Nanobody Design Against a DUF5082 Protein

The target is a DUF5082 domain-containing protein from Butyrivibrio, and the sequence shown may be just one domain of it.

Target sequence: MGRHSEIHELEREIARCEEELRVLDSKERIIRRLQAEIADEVETPVKSYDMTLADGFRGTLESNAEDMKSQIYSETRRAQDHTSEFLSDMARARERIREHIEKCQRRIDHLWAEIEAESRNNAM

Its site is helical and draws on two distant stretches of the chain. One supplies His8, Glu11, Ile14, Glu18, Leu21 and Arg22, and the other supplies Arg98, Ile101, Glu102, Gln105, Arg106, Ile108, Asp109, Trp112 and Glu116. The surface thus mixes charged and polar groups with nonpolar side chains.

The binder is a 113-residue nanobody, numbered sequentially along its chain rather than by an antibody scheme.

Starting nanobody: DVQLQASGGGSVQAGGSLRLSCVASQNIESVHRMGWYRQVPGSQRERVALISPAYESVAGSVEGRFTISRDNAKNSIYLQMNNLKPEDSAVYYCRAIDEYEYWGQGTQVTVSS

Modelled complex:
Amino acid sequence: MGRHSEIHELEREIARCEEELRVLDSKERIIRRLQAEIADEVETPVKSYDMTLADGFRGTLESNAEDMKSQIYSETRRAQDHTSEFLSDMARARERIREHIEKCQRRIDHLWAEIEAESRNNAM
Amino acid sequence: DVQLQASGGGSVQAGGSLRLSCVASQNIESVHRMGWYRQVPGSQRERVALISPAYESVAGSVEGRFTISRDNAKNSIYLQMNNLKPEDSAVYYCRAIDEYEYWGQGTQVTVSS
């Protein structure tokens, strides 16, 4: 494979990697926005100080409602923890892609240095 | 034809700072990868920094001291050079990476002890 042909192939590989980085960035923004919306809608309780609530005869309904709130809150936090782990996985994938791009670029730099050296020798 | 104009070089004492600018004659959104290279007479060109829309890097020798940035609205990339050292003295060239063969005019950076 000629040097110019190898450079072209490496540049296509870098372009593929950069597209993967753009996709990861886009997905991360969406996931973080959704996390924030869920946190706001679940972890921001609607408080009522309505004194019309009678104690005693409504106790069973209020207890069931508190149990459901507690369960929703617990499951929401569990899902948010899994999402945070997924975001961490995305960060590691992004780093591996950046390392691959750097490796490809070092090879490109080396190939251009060889091409330039040959051009100088041929001009002599 | 994309033409690149580098500027911002000059003389500075060790420990000082400079900011290099590179303005493109055309919309840089269509030139995906750009960078800064430097050359001391008699040596090969050395890659200093690269930037694309999704990726940026600097060479290990300048990590923590140099920062590359991009302003699409001004069709420009920049190299912020802090804590300069005498070994950073060189002619600095701005390049679209895929148009490597033509360097154009560079900007001289001289760092004195």

All structures and binding outcomes here are computer predictions, not measurements. Each candidate makes replacements in the nanobody and is compared with the working design, the best so far, which is initially the starting sequence.

1. Arg33→Ser, in CDR1, is predicted to weaken binding greatly. The arginine forms a salt bridge with target Glu11, lies against target Ile14 and hydrogen-bonds to target Gln105, linking both stretches of the site. The serine candidate has no reliable pose, plausibly because so short a side chain cannot span these partners.

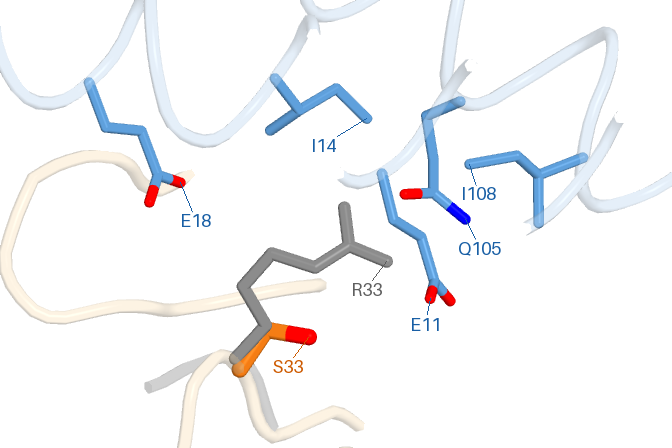
Arg33→Ser overlaid on the earlier pose, with the old side chain gray, the new one orange, and target residues including Glu11, Ile14 and Gln105 blue. In every panel, a dashed line is a polar contact in that particular model; only those that persist from model to model count as bonds in the text.

2. With Arg33→Tyr + Tyr100→Phe, the predicted effect is strongly negative. Position 33 gives up the charge that pairs with target Glu11, while CDR3 position 100, which rests against target Trp112, keeps its ring but loses its hydroxyl. No dependable pose emerges, and this pair alone cannot show which replacement matters.

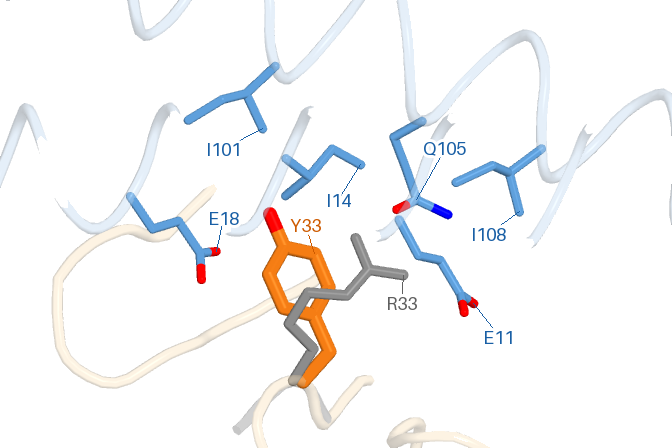
Arg33→Tyr overlaid on the earlier pose, near target Glu11, Ile14 and Gln105.

3. Ile97→Val, in CDR3, is expected to hurt. The isoleucine makes no lasting contact with the target, yet shortening it by one carbon leaves the pose uncertain. The contacts do not explain this, though the residue may support its loop.

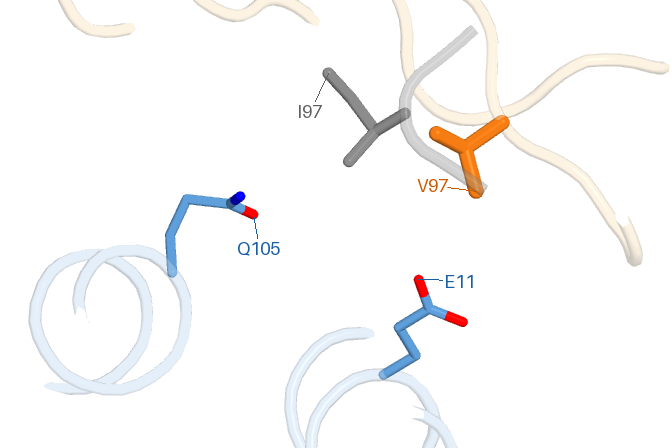
Ile97→Val overlaid on the earlier pose, near target Glu11 and Gln105.

4. Arg33→Thr + Tyr100→Leu gives a far poorer predicted binder, with no trustworthy pose. Threonine lacks the length and charge that arginine brings to target Glu11, Ile14 and Gln105, and leucine removes the aromatic face next to target Trp112. Either loss could contribute.

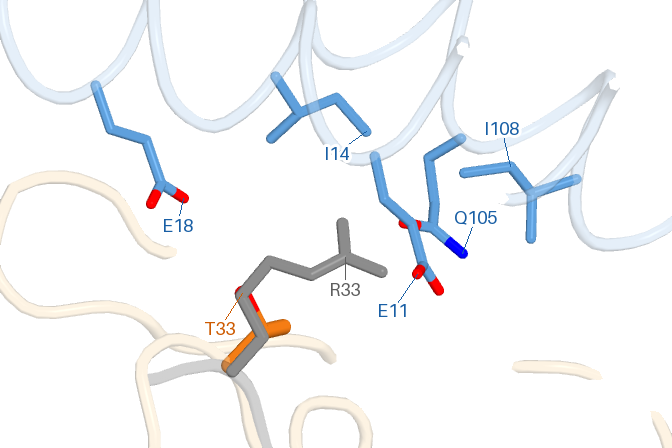
Arg33→Thr overlaid on the earlier pose, near target Glu11, Ile14 and Gln105.

5. Arg33→Tyr, this time alone, is expected to reduce affinity sharply. The pose is again unresolved, so this replacement is enough to account for candidate 2. Tyrosine is large and can donate a hydrogen bond, but its rigid, neutral ring apparently cannot stand in for a flexible cation between target Glu11 and Gln105.

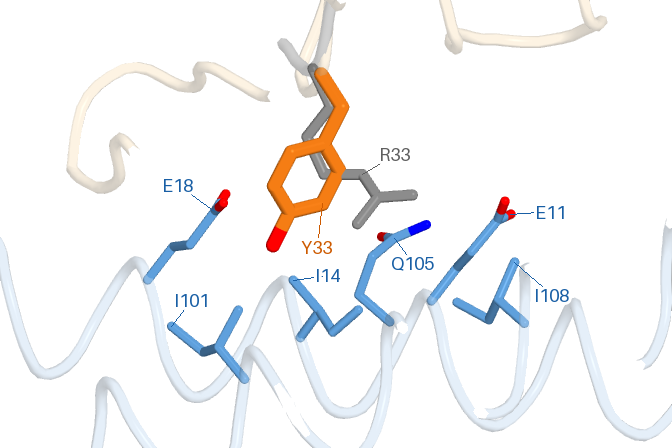
Arg33→Tyr overlaid on the earlier pose, among target Glu11, Ile14, Ile101 and Gln105.

6. For Ala54→Lys + Tyr55→Gly, both in CDR2, the predicted effect is heavily negative. The alanine only grazes target Glu18, Leu21 and Arg22, while the tyrosine sits against target Arg98 and Ile101. The candidate cannot be placed with confidence. Glycine removes a broad contact surface and lysine adds bulk and charge near Arg22, but their effects are not separated.

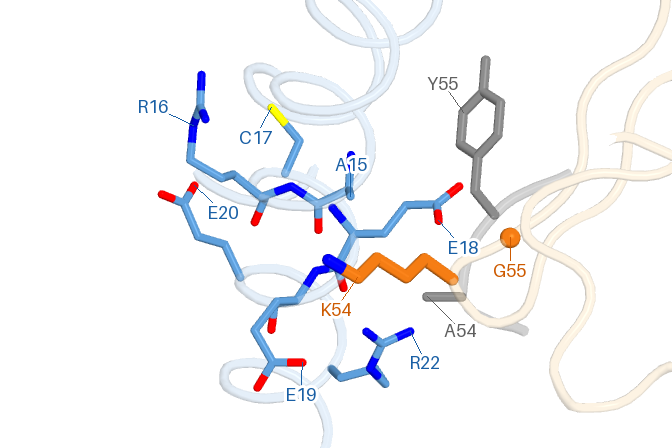
Ala54→Lys + Tyr55→Gly overlaid on the earlier pose, near target Glu18, Glu19 and Arg22.

7. Leu50→Phe, in CDR2, is predicted to weaken binding. Leucine fits against target Gln105, and with phenylalanine the pose becomes uncertain. Since both are hydrophobic, size or shape is the likelier problem.

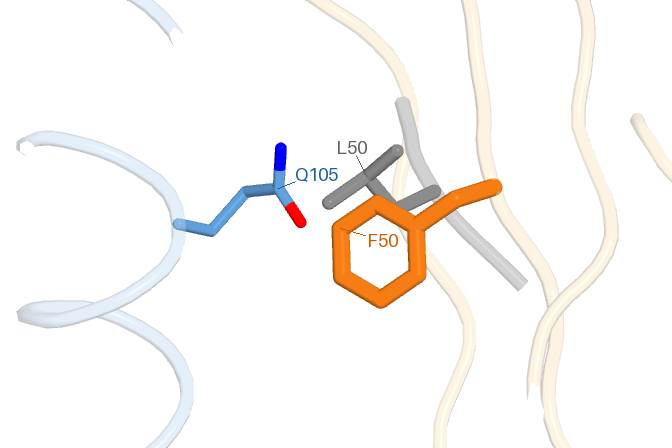
Leu50→Phe beside target Gln105.

8. Arg33→Leu + Tyr55→Ser is expected to hurt badly. Leucine could in principle touch target Ile14, but it offers nothing polar to Glu11 or Gln105, and serine is too small to reproduce the ring's contact with target Arg98 and Ile101. With no reliable pose and two changes, the loss cannot be apportioned.

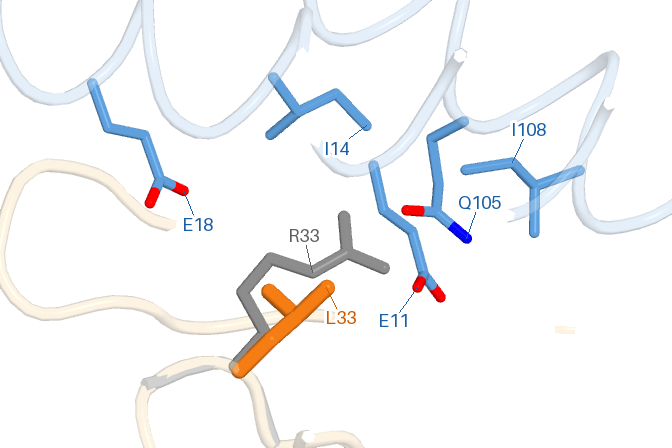
Arg33→Leu overlaid on the earlier pose, near target Glu11, Ile14 and Gln105.

9. Glu56→Pro, in CDR2, yields a poorer predicted binder. The original residue makes a backbone hydrogen bond with target Arg98, and the proline candidate has no well-defined pose. Proline restricts the main chain and lacks an amide hydrogen, so it may disturb the geometry that this bond needs.

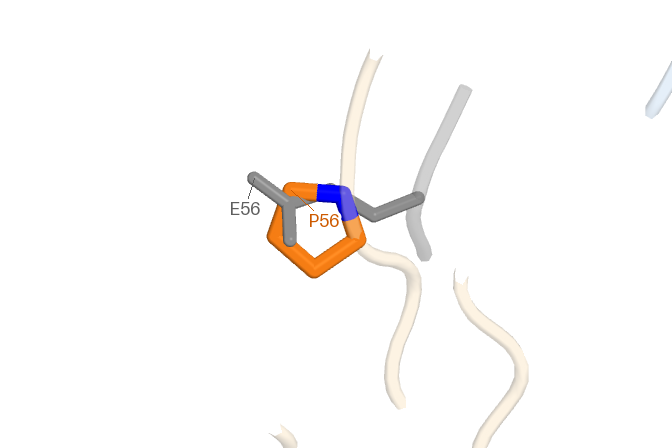
Glu56→Pro, with no target residue close enough to be drawn.

10. Glu101→Pro, in CDR3, is predicted to strengthen binding greatly. The glutamate has no steady partner, whereas proline settles against target Trp112. Elsewhere, nanobody Tyr37 gains contact with target Asp109 and nanobody Tyr55 with target Leu21. The gain comes even though Arg33 loses its salt bridge and nanobody Asp98 approaches the like-charged target Glu11. Covering the tryptophan and removing a negative charge near target Glu116 are both plausible reasons. This candidate becomes the working design.

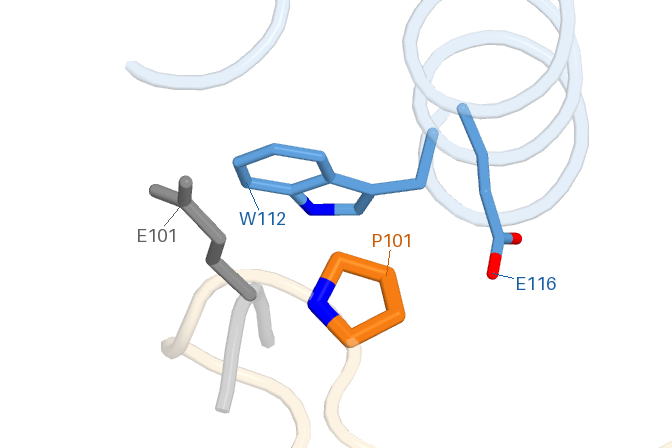
Glu101→Pro beside target Trp112 and Glu116.

11. The predicted effect of His32→Leu + Ala54→Gly is strongly negative. Neither residue at CDR1 position 32 contacts the target steadily. Ala54 now nestles against target Glu18 and Arg22, whereas glycine only brushes target Asp25. A new salt bridge from nanobody Arg33 to Glu18 does not compensate. Losing the alanine methyl may matter, but the histidine could also have an indirect role.

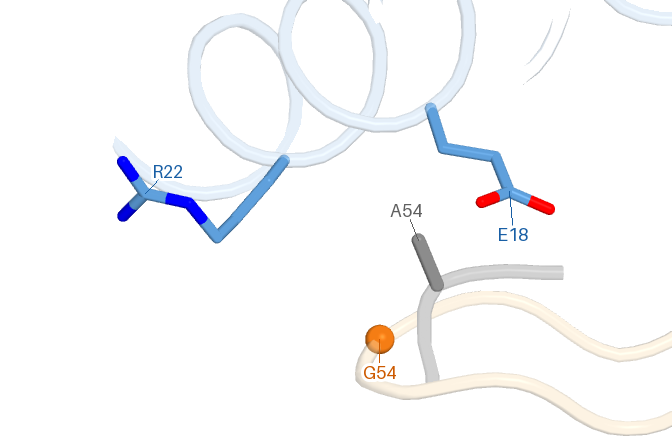
Ala54→Gly near target Glu18 and Arg22.

12. Arg33→Ser + Pro101→Gln is expected to reduce affinity by a wide margin. In the working design, Arg33 still touches target Ile14 and hydrogen-bonds to Gln105, and Pro101 meets target Trp112. The candidate has no dependable pose. Serine alone was very costly in candidate 1, so this result says little about the glutamine.

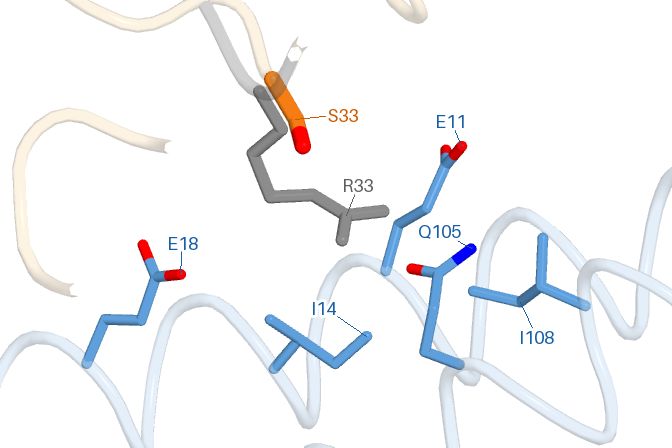
Arg33→Ser overlaid on the earlier pose, near target Glu11, Ile14 and Gln105.

13. Val31→Phe + Pro101→Gln makes a better predicted binder. CDR1 position 31 has no steady target contact before or after. Glutamine keeps the contact with target Trp112 and adds a hydrogen bond to target Glu116, something proline's side chain cannot do. Nanobody His32 gains a hydrogen bond to target Glu11, Arg33 recovers its salt bridge there, and nanobody Arg95 pairs with target Asp109. Asp98 no longer crowds Glu11, while Tyr100 leaves Trp112. The glutamine has the more visible role, but neither replacement is isolated. Both are carried into the new working design.

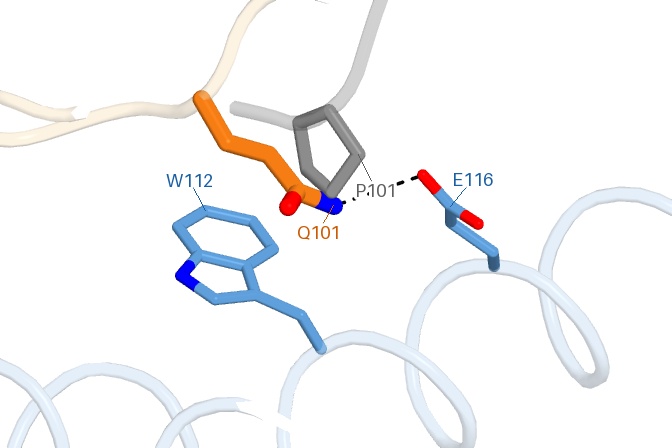
Pro101→Gln beside target Trp112 and Glu116, with the old binder overlaid on the new pose.

14. Glu56→Ile + Gln101→Pro is expected to hurt. Position 56 loses its backbone hydrogen bond with target Arg98 and finds no other partner. Proline still touches target Trp112 but gives up the bond to Glu116. The result fits a preference for glutamine at 101, although the isoleucine could equally be responsible.

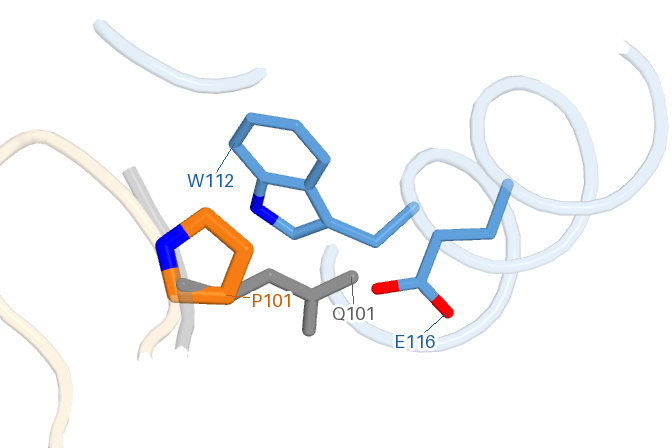
Gln101→Pro beside target Trp112 and Glu116.

15. Pro53→Lys, in CDR2, leaves predicted binding essentially unchanged. Neither side chain engages the target steadily, so the added positive charge appears to go unused. The working design keeps its proline.

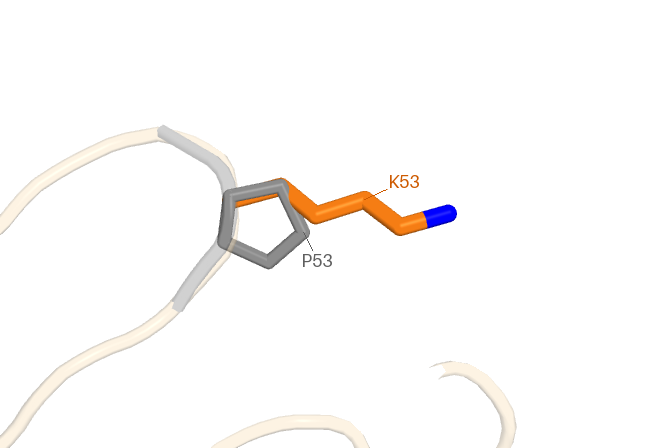
Pro53→Lys, with no target residue near enough to appear.

16. With Arg95→Tyr + Gln101→Phe, both in CDR3, the candidate is a much poorer predicted binder. The salt bridge from Arg95 to target Asp109 and the hydrogen bond from Gln101 to target Glu116 disappear, and the pose shifts. Tyr95 hydrogen-bonds to target Glu11 and touches Trp112, while Phe101 lies against target His4, Ile7, His8 and Trp112. In the nanobody framework, Tyr37 trades its packing with target Asp109 for a hydrogen bond to Gln105, Gln39 bonds to target Glu116, and Gln44 meets target Ala113. These new contacts apparently do not make up for the lost polar pairings.

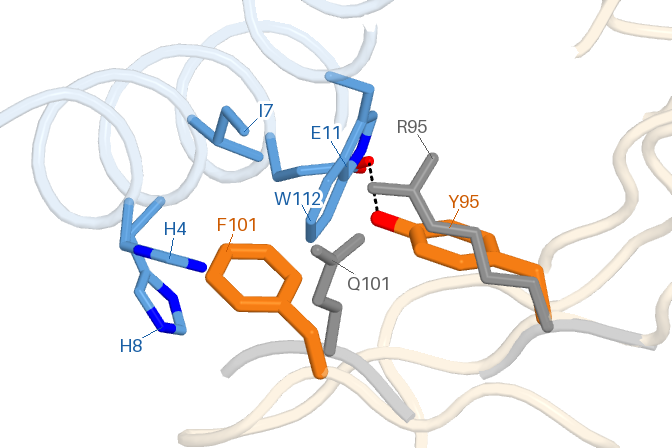
Arg95→Tyr + Gln101→Phe among target His4, Ile7, His8, Glu11 and Trp112, with the old binder overlaid on the new pose.

17. His32→Tyr + Arg33→Lys is predicted to weaken binding severely, and no reliable pose is found. Both original residues engage target Glu11, with the arginine also reaching Ile14 and Gln105. Lysine keeps the charge but lacks the broad guanidinium group that can serve several partners. Charge alone may be insufficient, although the bulkier residue at 32 clouds that inference.

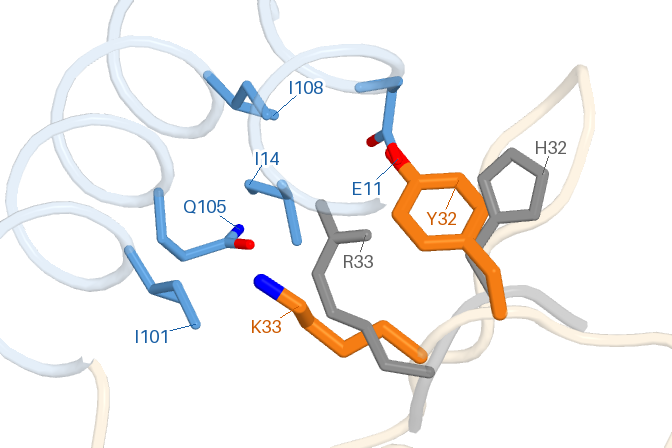
His32→Tyr + Arg33→Lys overlaid on the earlier pose, near target Glu11, Ile14 and Gln105.

18. For His32→Leu alone, the predicted effect is large and negative. Histidine hydrogen-bonds to target Glu11, while leucine merely skims Glu11 and Glu18. A nonpolar side chain seems ill suited to these acidic neighbors. The same replacement appears in candidate 11, where histidine has no steady bond to lose, so it may also matter for loop shape.

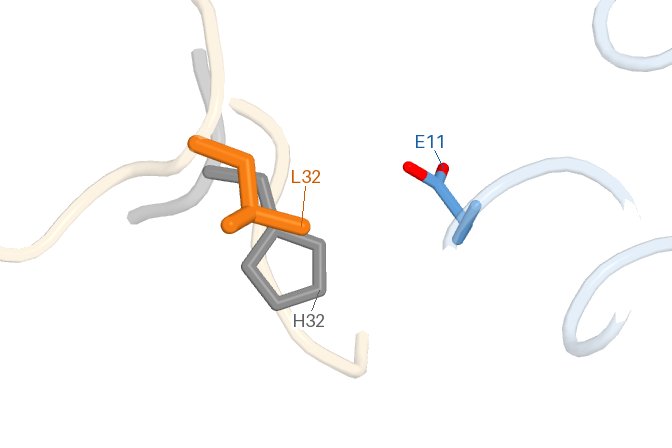
His32→Leu beside target Glu11.

19. Val58→Tyr, in CDR2, is expected to make little difference to affinity. Neither residue holds a target contact. Nanobody His32 gains some packing against target Glu11 without a clear benefit, and the replacement is not kept.

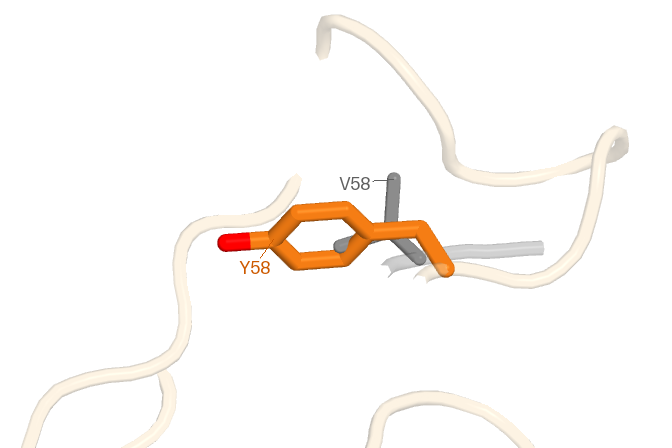
Val58→Tyr, with no target residue within drawing distance.

The best design overall is candidate 13, which differs from the start by Val31→Phe + Glu101→Gln. It is a far better predicted binder than the starting nanobody, though its modelled interface is only moderately confident.

Final nanobody: DVQLQASGGGSVQAGGSLRLSCVASQNIESFHRMGWYRQVPGSQRERVALISPAYESVAGSVEGRFTISRDNAKNSIYLQMNNLKPEDSAVYYCRAIDEYQYWGQGTQVTVSS

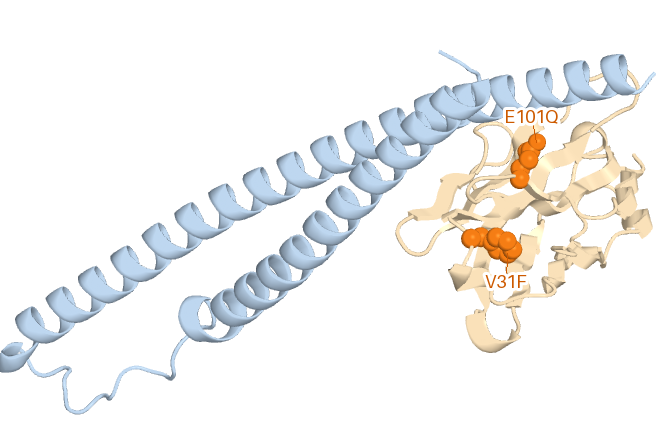
The whole final complex, with the target pale blue, the nanobody pale orange, and side chains that differ from the start as orange spheres.

What the predictions favor against this target is a binder that meets its acidic side chains with cations and hydrogen-bond donors while covering the nonpolar surface between them. The clearest preference is for arginine at nanobody position 33, spanning target Glu11, Ile14 and Gln105, since every candidate that replaces it fares far worse. Beside it, histidine at 32 supplies another bond to Glu11. Nanobody Arg95, Arg47 and Tyr37 converge on target Asp109, with Arg47 also pairing with Glu102, although the last two nanobody positions are never varied.

At nanobody position 101, the predictions favor an uncharged residue that can lie against target Trp112. Proline does much better than glutamate, and glutamine, which also bonds to target Glu116, appears in the best design, with credit possibly shared by Phe31. In CDR2, the favored arrangement has leucine at 50 against target Gln105, Ser52 and the small Ala54 at target Glu18, and the Tyr55 ring over target Leu21 and Ile101. Glu56 holds target Arg98 through its backbone.

The changes to avoid are removing Arg33, putting leucine at 32, enlarging Leu50 to phenylalanine, placing proline at 56, trimming Ile97 to valine and restoring glutamate at 101. Shrinking Tyr55 and installing aromatics at 95 and 101 also look unfavorable, though these are tested only in combinations. Positions 53 and 58 tolerate the replacements tried, with no predicted gain.